# Reading a nanobody's interface with ribosomal protein L7AE

The target is L7AE, a protein of the large ribosomal subunit, here from Clostridium. The site combines a β-strand, the loop leading into it and the neighbouring helices. The binder is a nanobody of 124 residues.

Target sequence: MKDRFISFLGITKKAGKVIEGYNKCEEALKKNSCYLIIVSQETSSNTKEKFERISNNKNIPMIVAYTSKDLSYALGKEGLNIIGIKDKSMANRLLQLWNGS

Starting nanobody: EVQLVESGGGVVQPGRSLRLSCAASGFAVSTYAMHWVRQAPGKGLEWIGNIYPGGILLQNPSLKSLVTISRDDSTNTLYLQMNSLRAEDTAIYYCARQTGYVFTGGRDPRLESWGKGTLVTVSS

A model of the two together, with the target as the first chain:
């Protein structure tokens, strides 16, 4: 199976452009230094709702997709549920891959 | 009182270029994701692309080399530049404002405020 979104997410991490975890992503969104949020399907309803409100208030795209296991494998770090993208062009590419899949 | 007014349509020969405008009022185009969508005669809606508040552009992959979306925040106007027009580009072209920013699975974005459209006819 070849998932181009997950593959490019790994490339984004290697470029140093991924923000990992609830607190760092919340902070980045509040500072307008995050261009895309990815939230795992198994993230709690309360956490999803919080990021949904920030996403919709700031009009920043948020993708709810993948298991924590998928994200953790792609990024080489355990227990990941919340991912932010801090580079505009790489967020653009991820969104293009999402829309085209 | 949100309004979107498309302009710049008309009859154009194949191979030519055309720039469409979408003048917005009642909100700042820089604060919402804005979209271009078209509808060819007898067909469904086809998404062309969008621009997010941070300037992130997404484009339909089948159209990416033929169109350029841009925004002028000082005039509150969205643009669609189309090049190398073909007969199949004949359509009514709409601009629209996005309302939802959360994506789950194959769900399309919600577009709630639409203009009335501008007709582009590509004909020799």
């Amino acid at each position: 199976m070849k998932d181009r979104f997950i593959s490019f997410l790994g490339i984004t991490k290697k470029a140093g452009k991924v923000i990992e975890g609830y607190n760092k992503c919340e902070e980045a969104l509040k500072k307008n230094s995050c261009y895309l949020i990815i939230v795992s399907q198994e993230t709690s309803s309360n956490t999803k709702e919080k990021f949904e409100r920030i996403s919709n208030n700031k009009n920043i795209p948020m993708i709810v997709a993948y298991t924590s296991k998928d994200l953790s494998y792609a990024l080489g770090k355990e227990g990941l549920n919340i991912i932010g993208i801090k580079d505009k062009s790489m967020a653009n590419r991820l969104l293009q891959l999402w829309n085209g899949s | 009182e949100v309004q979107l007014v498309e302009s710049g349509g008309g009859v154009v020969q194949p191979g030519r270029s055309l720039r469409l405008s979408c003048a917005a009022s009642g909100f700042a185009v820089s604060t919402y994701a804005m979209h271009w969508v078209r509808q060819a005669p007898g067909k469904g809606l086809e998404w062309i692309g969008n621009i997010y508040p941070g300037g992130i552009l997404l484009q339909n992959p089948s159209l990416k080399s033929l169109v350029t979306i841009s925004r002028d925040d000082s005039t509150n106007t969205l643009y669609l530049q189309m090049n190398s027009l073909r007969a199949e580009d004949t359509a009514i072209y709409y601009c629209a404002r996005q309302t939802g920013y959360v994506f789950t699975g194959g769900r399309d974005p919600r577009l709630e405020s639409w203009g009335k459209g501008t007709l582009v006819t590509v004909s020799s």

Numbering is sequential along each chain and follows no antibody scheme. On the target, the loop N59–P61 runs into the strand M62–V64, and Y35 lies on another strand. E52, S55 and N56 form one helical patch, and residues between K88 and N99 form a second.

Nothing here is measured in a lab: structures and outcomes alike are computed predictions. Each mutant is made from, and compared with, the best design so far, called the baseline.

## 1. T31S

Relative to the baseline, T31S is predicted to bind about the same. In CDR1, T31 hydrogen-bonds through its backbone to the target's N59, and serine keeps that bond, which presumably has no need of threonine's methyl group. Elsewhere, the binder's I56 picks up contact with the target's L95, to no evident benefit. The baseline keeps T31.

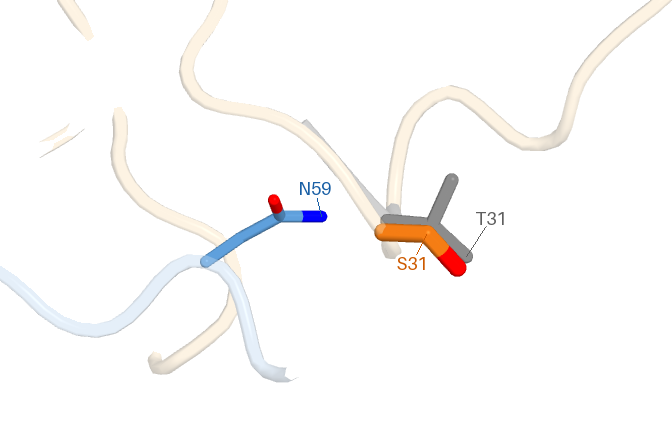
T31S beside the target's N59, with the old side chain in gray, the new one in orange and the target in blue. These views use one predicted model apiece and draw its polar contacts as dashes; only those that persist from model to model count as bonds in the text.

## 2. Y52T

For Y52T, the computed verdict is detrimental. The ring of Y52, in CDR2, rests against the target's P61, a common pairing of aromatic and proline rings. With threonine, no reliable binding arrangement emerges, so there are no new contacts to inspect. Tyrosine's particular fit against the proline may be what is lost, and Y52 stays.

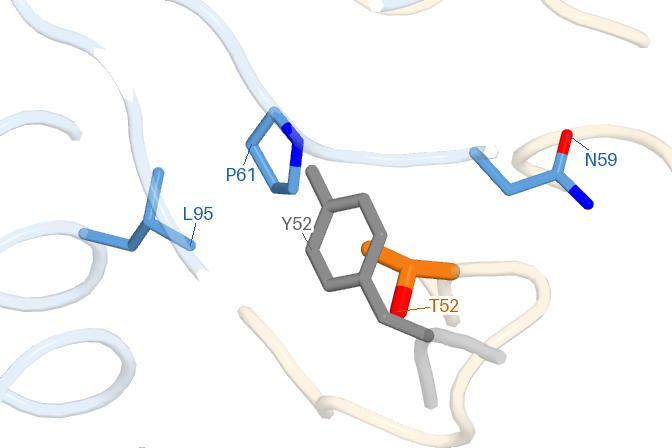
Y52T with the target's N59, P61 and L95.

## 3. G54D

According to the prediction, G54D binds the target worse than the baseline. The backbone of G54, in CDR2, hydrogen-bonds to the target's K88, whereas the mutant cannot be placed with confidence. An aspartate near a lysine looks attractive, but glycine allows backbone angles that other residues resist, and the loop may depend on them. G54 is retained.

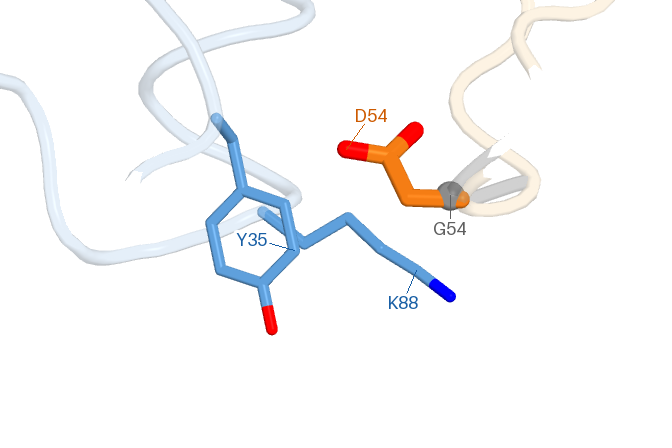
G54D laid onto the earlier design's pose, near the target's Y35 and K88.

## 4. P53S

The mutation is P53S, and the binder's modelled hold on the target is looser. P53, in CDR2, only grazes the target's N59, and the serine mutant's position on the target is uncertain. So light a contact explains little; proline may matter more for stiffening the loop next to the binder's Y52. The baseline is unchanged.

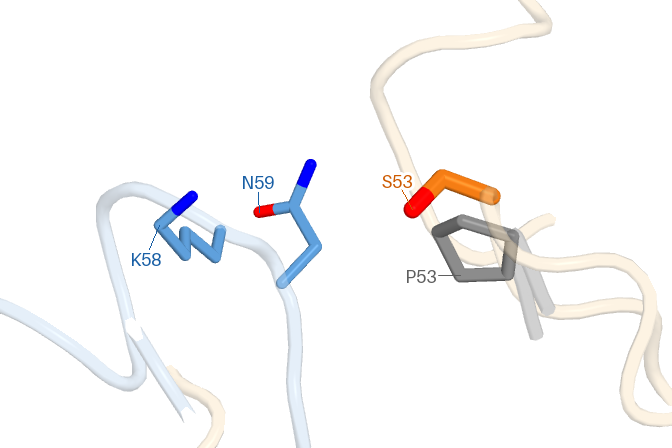
P53S near the target's K58 and N59.

## 5. Y52W

With Y52W, predicted binding worsens. The packing of this CDR2 tyrosine against the target's P61 gives way to a poorly defined complex. Since both the smaller threonine and the larger tryptophan fall short, the position seems to ask for tyrosine's shape or its hydroxyl. Y52 again stays.

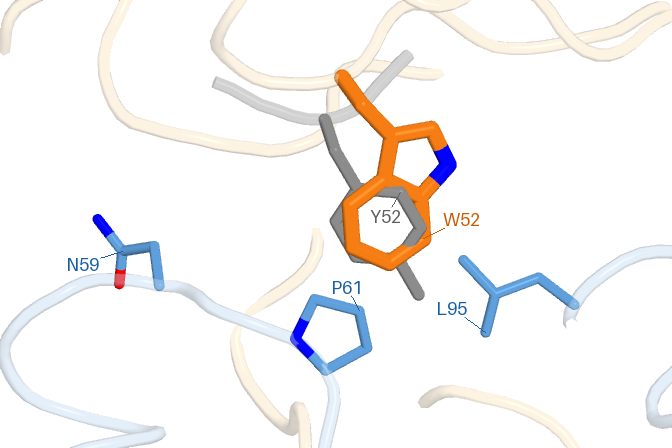
Y52W with the target's N59, P61 and L95.

## 6. Y101T

Following Y101T, expected affinity decreases from the baseline. Y101, in CDR3, lies against the target's N59 and I60, while its backbone hydrogen-bonds to the target's N56 and to the backbone of M62. The mutant yields no trustworthy complex. Threonine could in principle make the same backbone bonds, which suggests that the tyrosine side chain contributes something of its own. The mutation is dropped.

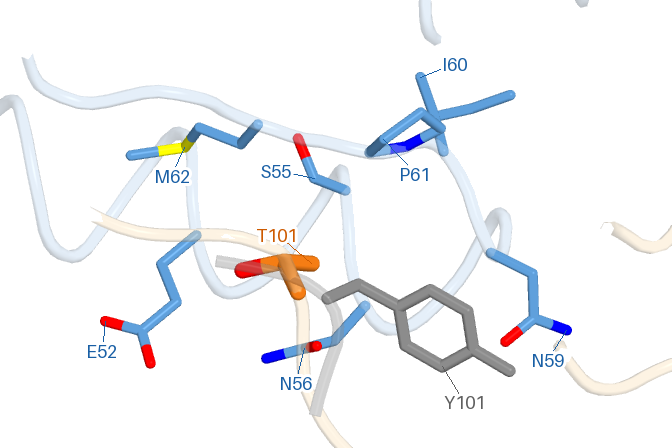
Y101T among target residues including N56, N59, I60 and M62.

## 7. Y101L

Relative to the baseline, Y101L is predicted to bind worse. Leucine offers a larger nonpolar surface than threonine, yet the modelled complex is too uncertain to show whether it replaces tyrosine against the target's N59 and I60. Hydrophobic bulk alone appears insufficient, and Y101 remains.

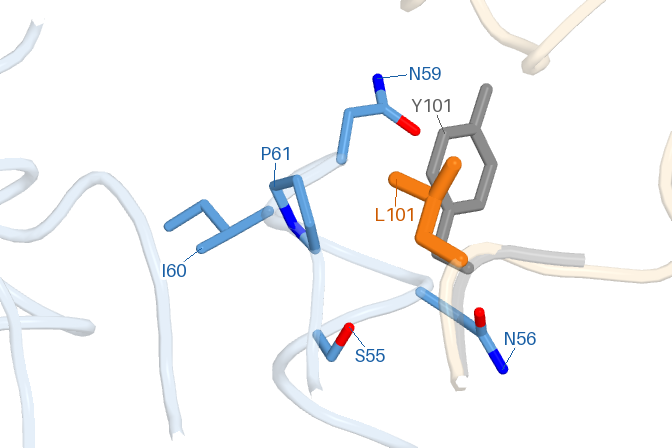
Y101L with the target's S55, N56, N59, I60 and P61.

## 8. I56M

For I56M, the computed verdict is beneficial. In CDR2, I56 touches the target's Y35, K88 and N92. Methionine keeps N92 and trades the others for the target's P61, A91 and L95. Longer and more flexible than isoleucine, it plausibly reaches further into the nonpolar surface between the target's loop and helix. I56M joins the baseline.

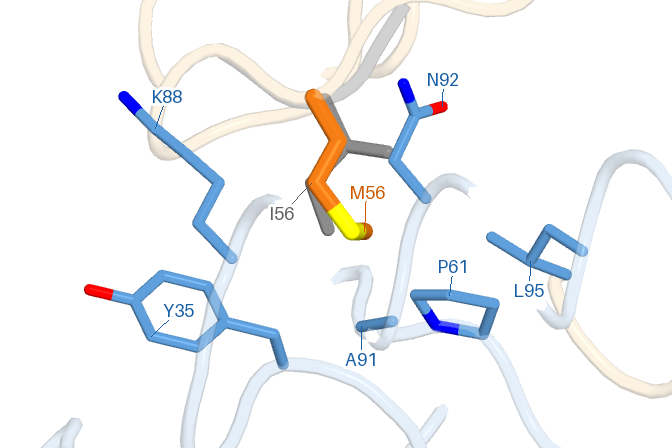
I56M with the target's Y35, P61, K88, A91, N92 and L95.

## 9. G100P

According to the prediction, G100P binds far worse than the baseline. G100, in CDR3, makes only glancing contact with the target's N56, and the mutant finds no convincing placement. Proline restricts the backbone and removes an amide hydrogen, so it may distort the adjoining stretch of CDR3 that pairs with the target's strand. G100 is kept.

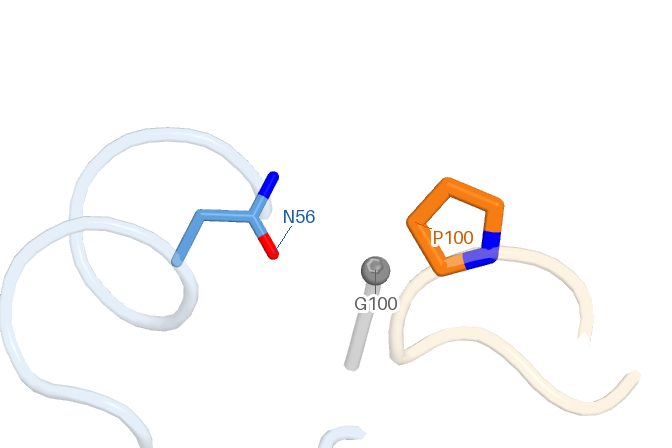
G100P beside the target's N56.

## 10. V102Q

The mutation is V102Q, and the modelled hold is much looser. V102, in CDR3, sits against the target's E52 and M62; with glutamine, the contacts cannot be read reliably. Valine is compact, nonpolar and inclined toward an extended backbone, so a long polar replacement could cost both packing and strand geometry. V102 stays.

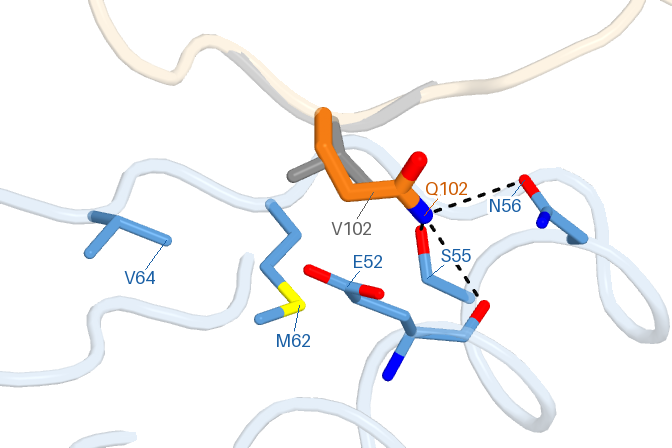
V102Q with the target's E52, S55, N56, M62 and V64.

## 11. Y101N

With Y101N, predicted binding worsens sharply. Where tyrosine covers the target's N59 and I60 and bonds through its backbone to N56 and M62, asparagine leaves the binding mode unresolved. A short polar side chain is apparently no substitute either, even beside the target's own asparagines. The baseline keeps Y101.

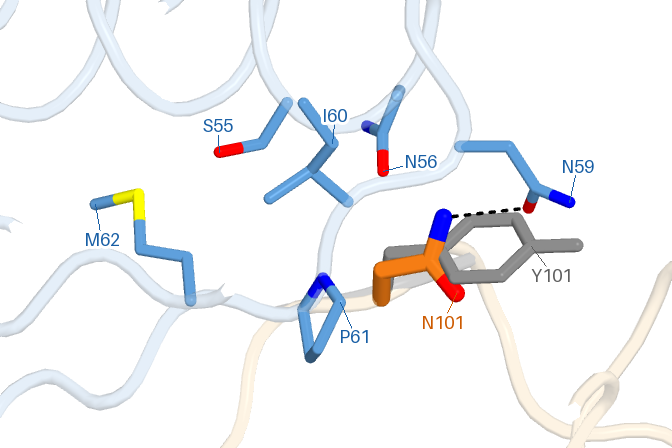
Y101N among target residues including N56, N59, I60 and M62.

## 12. Y32H

Following Y32H, expected affinity is roughly maintained. Y32, in CDR1, leans on the target's N59, which the smaller histidine ring only brushes. That this contact can fade at little cost suggests it is peripheral. With no clear gain, the mutation is not carried forward.

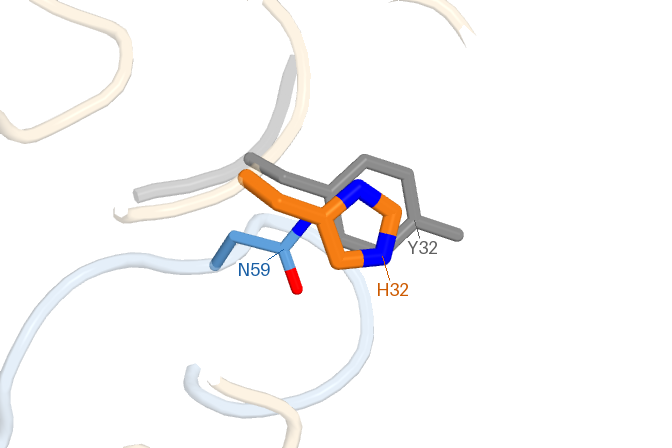
Y32H beside the target's N59.

## 13. F103M

Relative to the baseline, F103M is predicted to bind far better. F103, in CDR3, pairs backbone to backbone with the target's M62 and V64, as in a β-sheet, and rests on I63. Methionine preserves all of this and adds the target's P61.

A flexible chain may settle onto this nonpolar patch more easily than a rigid ring. However, F103 also touches P61 in the starting design, so that contact alone hardly explains the size of the gain. F103M joins I56M in the baseline.

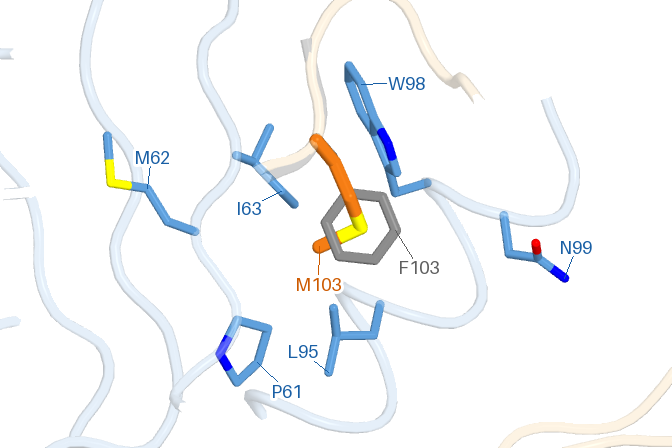
F103M with the target's P61, M62, I63, L95, W98 and N99.

## 14. R107F

For R107F, the computed verdict is beneficial. R107, in CDR3, has no lasting contact with the target, whereas phenylalanine lies against the target's helical N99. An aromatic ring can stack on a flat amide group, and here it probably extends the interface along the helix. R107F is carried forward.

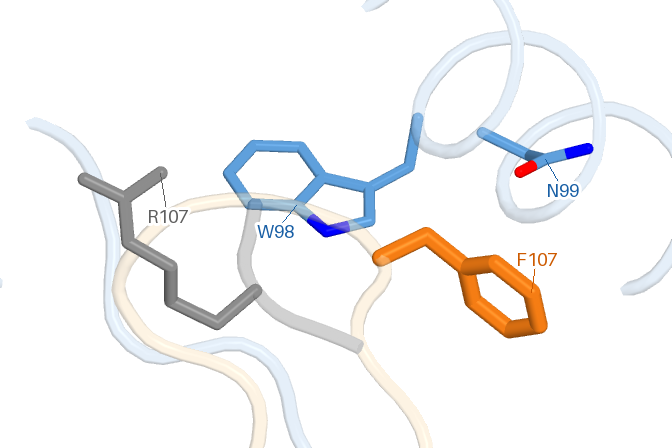
R107F near the target's W98 and N99, with the old binder laid onto the new pose.

## 15. Y101V

According to the prediction, Y101V binds far worse than the baseline. Valine retains the backbone bonds to the target's N56 and M62, still touches N59 and I60, and adds packing against S55, N56 and P61. Meanwhile, the binder's Y32 loses its contact with the target's N59.

These contacts do not explain so large a drop, especially as weakening the Y32 contact costs little in Y32H. Touching more residues need not mean fitting better. Y101 is retained.

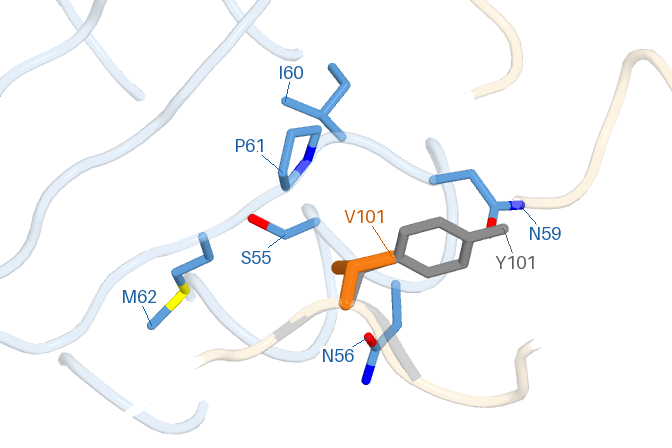
Y101V with the target's S55, N56, N59, I60, P61 and M62.

## 16. Y101F

The mutation is Y101F, and the modelled hold is much looser. Phenylalanine lacks only tyrosine's hydroxyl, yet the fit against the target's N59 and I60 is replaced by a complex too uncertain to interpret. This points to the hydroxyl, held at the end of the ring, as important, although the contacts reveal no partner for it. That reading also fits threonine, leucine, asparagine and valine, none of which can put a hydroxyl there. Y101 stays.

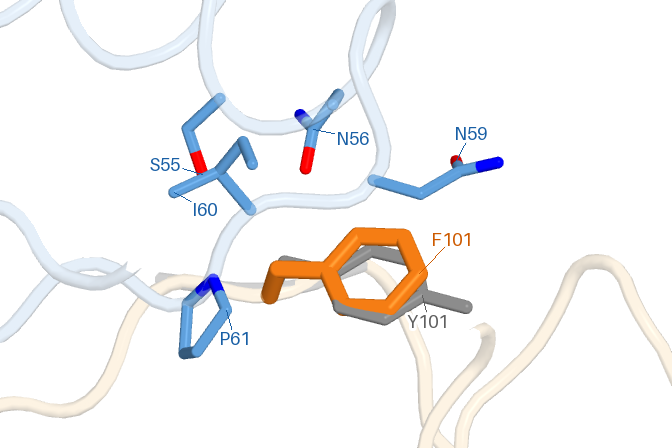
Y101F with the target's S55, N56, N59, I60 and P61.

## The final design

The best design of the series carries I56M, F103M and R107F. It is predicted to bind far better than the start, and its interface is modelled with confidence.

Final nanobody: EVQLVESGGGVVQPGRSLRLSCAASGFAVSTYAMHWVRQAPGKGLEWIGNIYPGGMLLQNPSLKSLVTISRDDSTNTLYLQMNSLRAEDTAIYYCARQTGYVMTGGFDPRLESWGKGTLVTVSS

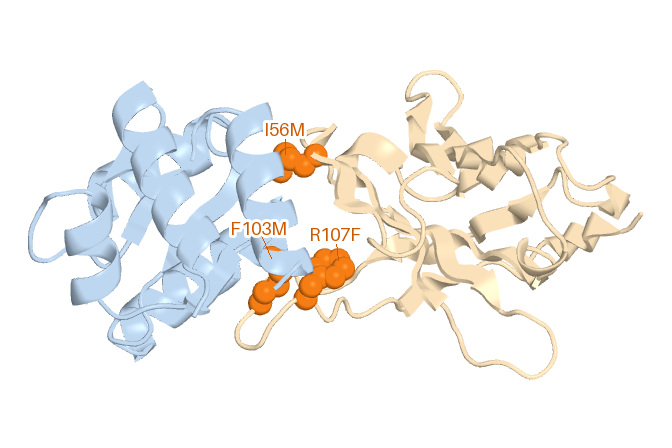
The whole final complex, with the target in pale blue, the binder in pale orange and the side chains that differ from the start as orange spheres.

## What this target wants from a binder

The predictions favor a CDR3 that runs alongside the target's strand, with binder positions 101 and 103 bonding to its backbone at M62 and V64. The preferred side chains are tyrosine at 101 against the target's loop, compact valine at 102 and flexible methionine at 103 against the target's P61. Phenylalanine at binder position 107 extends the contact to the target's N99.

In CDR2, they favor tyrosine at 52 over the target's P61 and L95, and methionine at 56 between the target's loop and helix. The binder's L57 bonds through its backbone to the target's N92, and its L58 rests on the target's L95 and Q96, though neither leucine is varied here. CDR1 appears more forgiving, accepting serine at 31 or histidine at 32.

The predictions argue against replacing the binder's Y101, even with phenylalanine, against threonine or tryptophan at 52, and against glutamine at 102. They also favor leaving the binder's P53, G54 and G100 alone, probably because these residues shape the loops that carry the interface.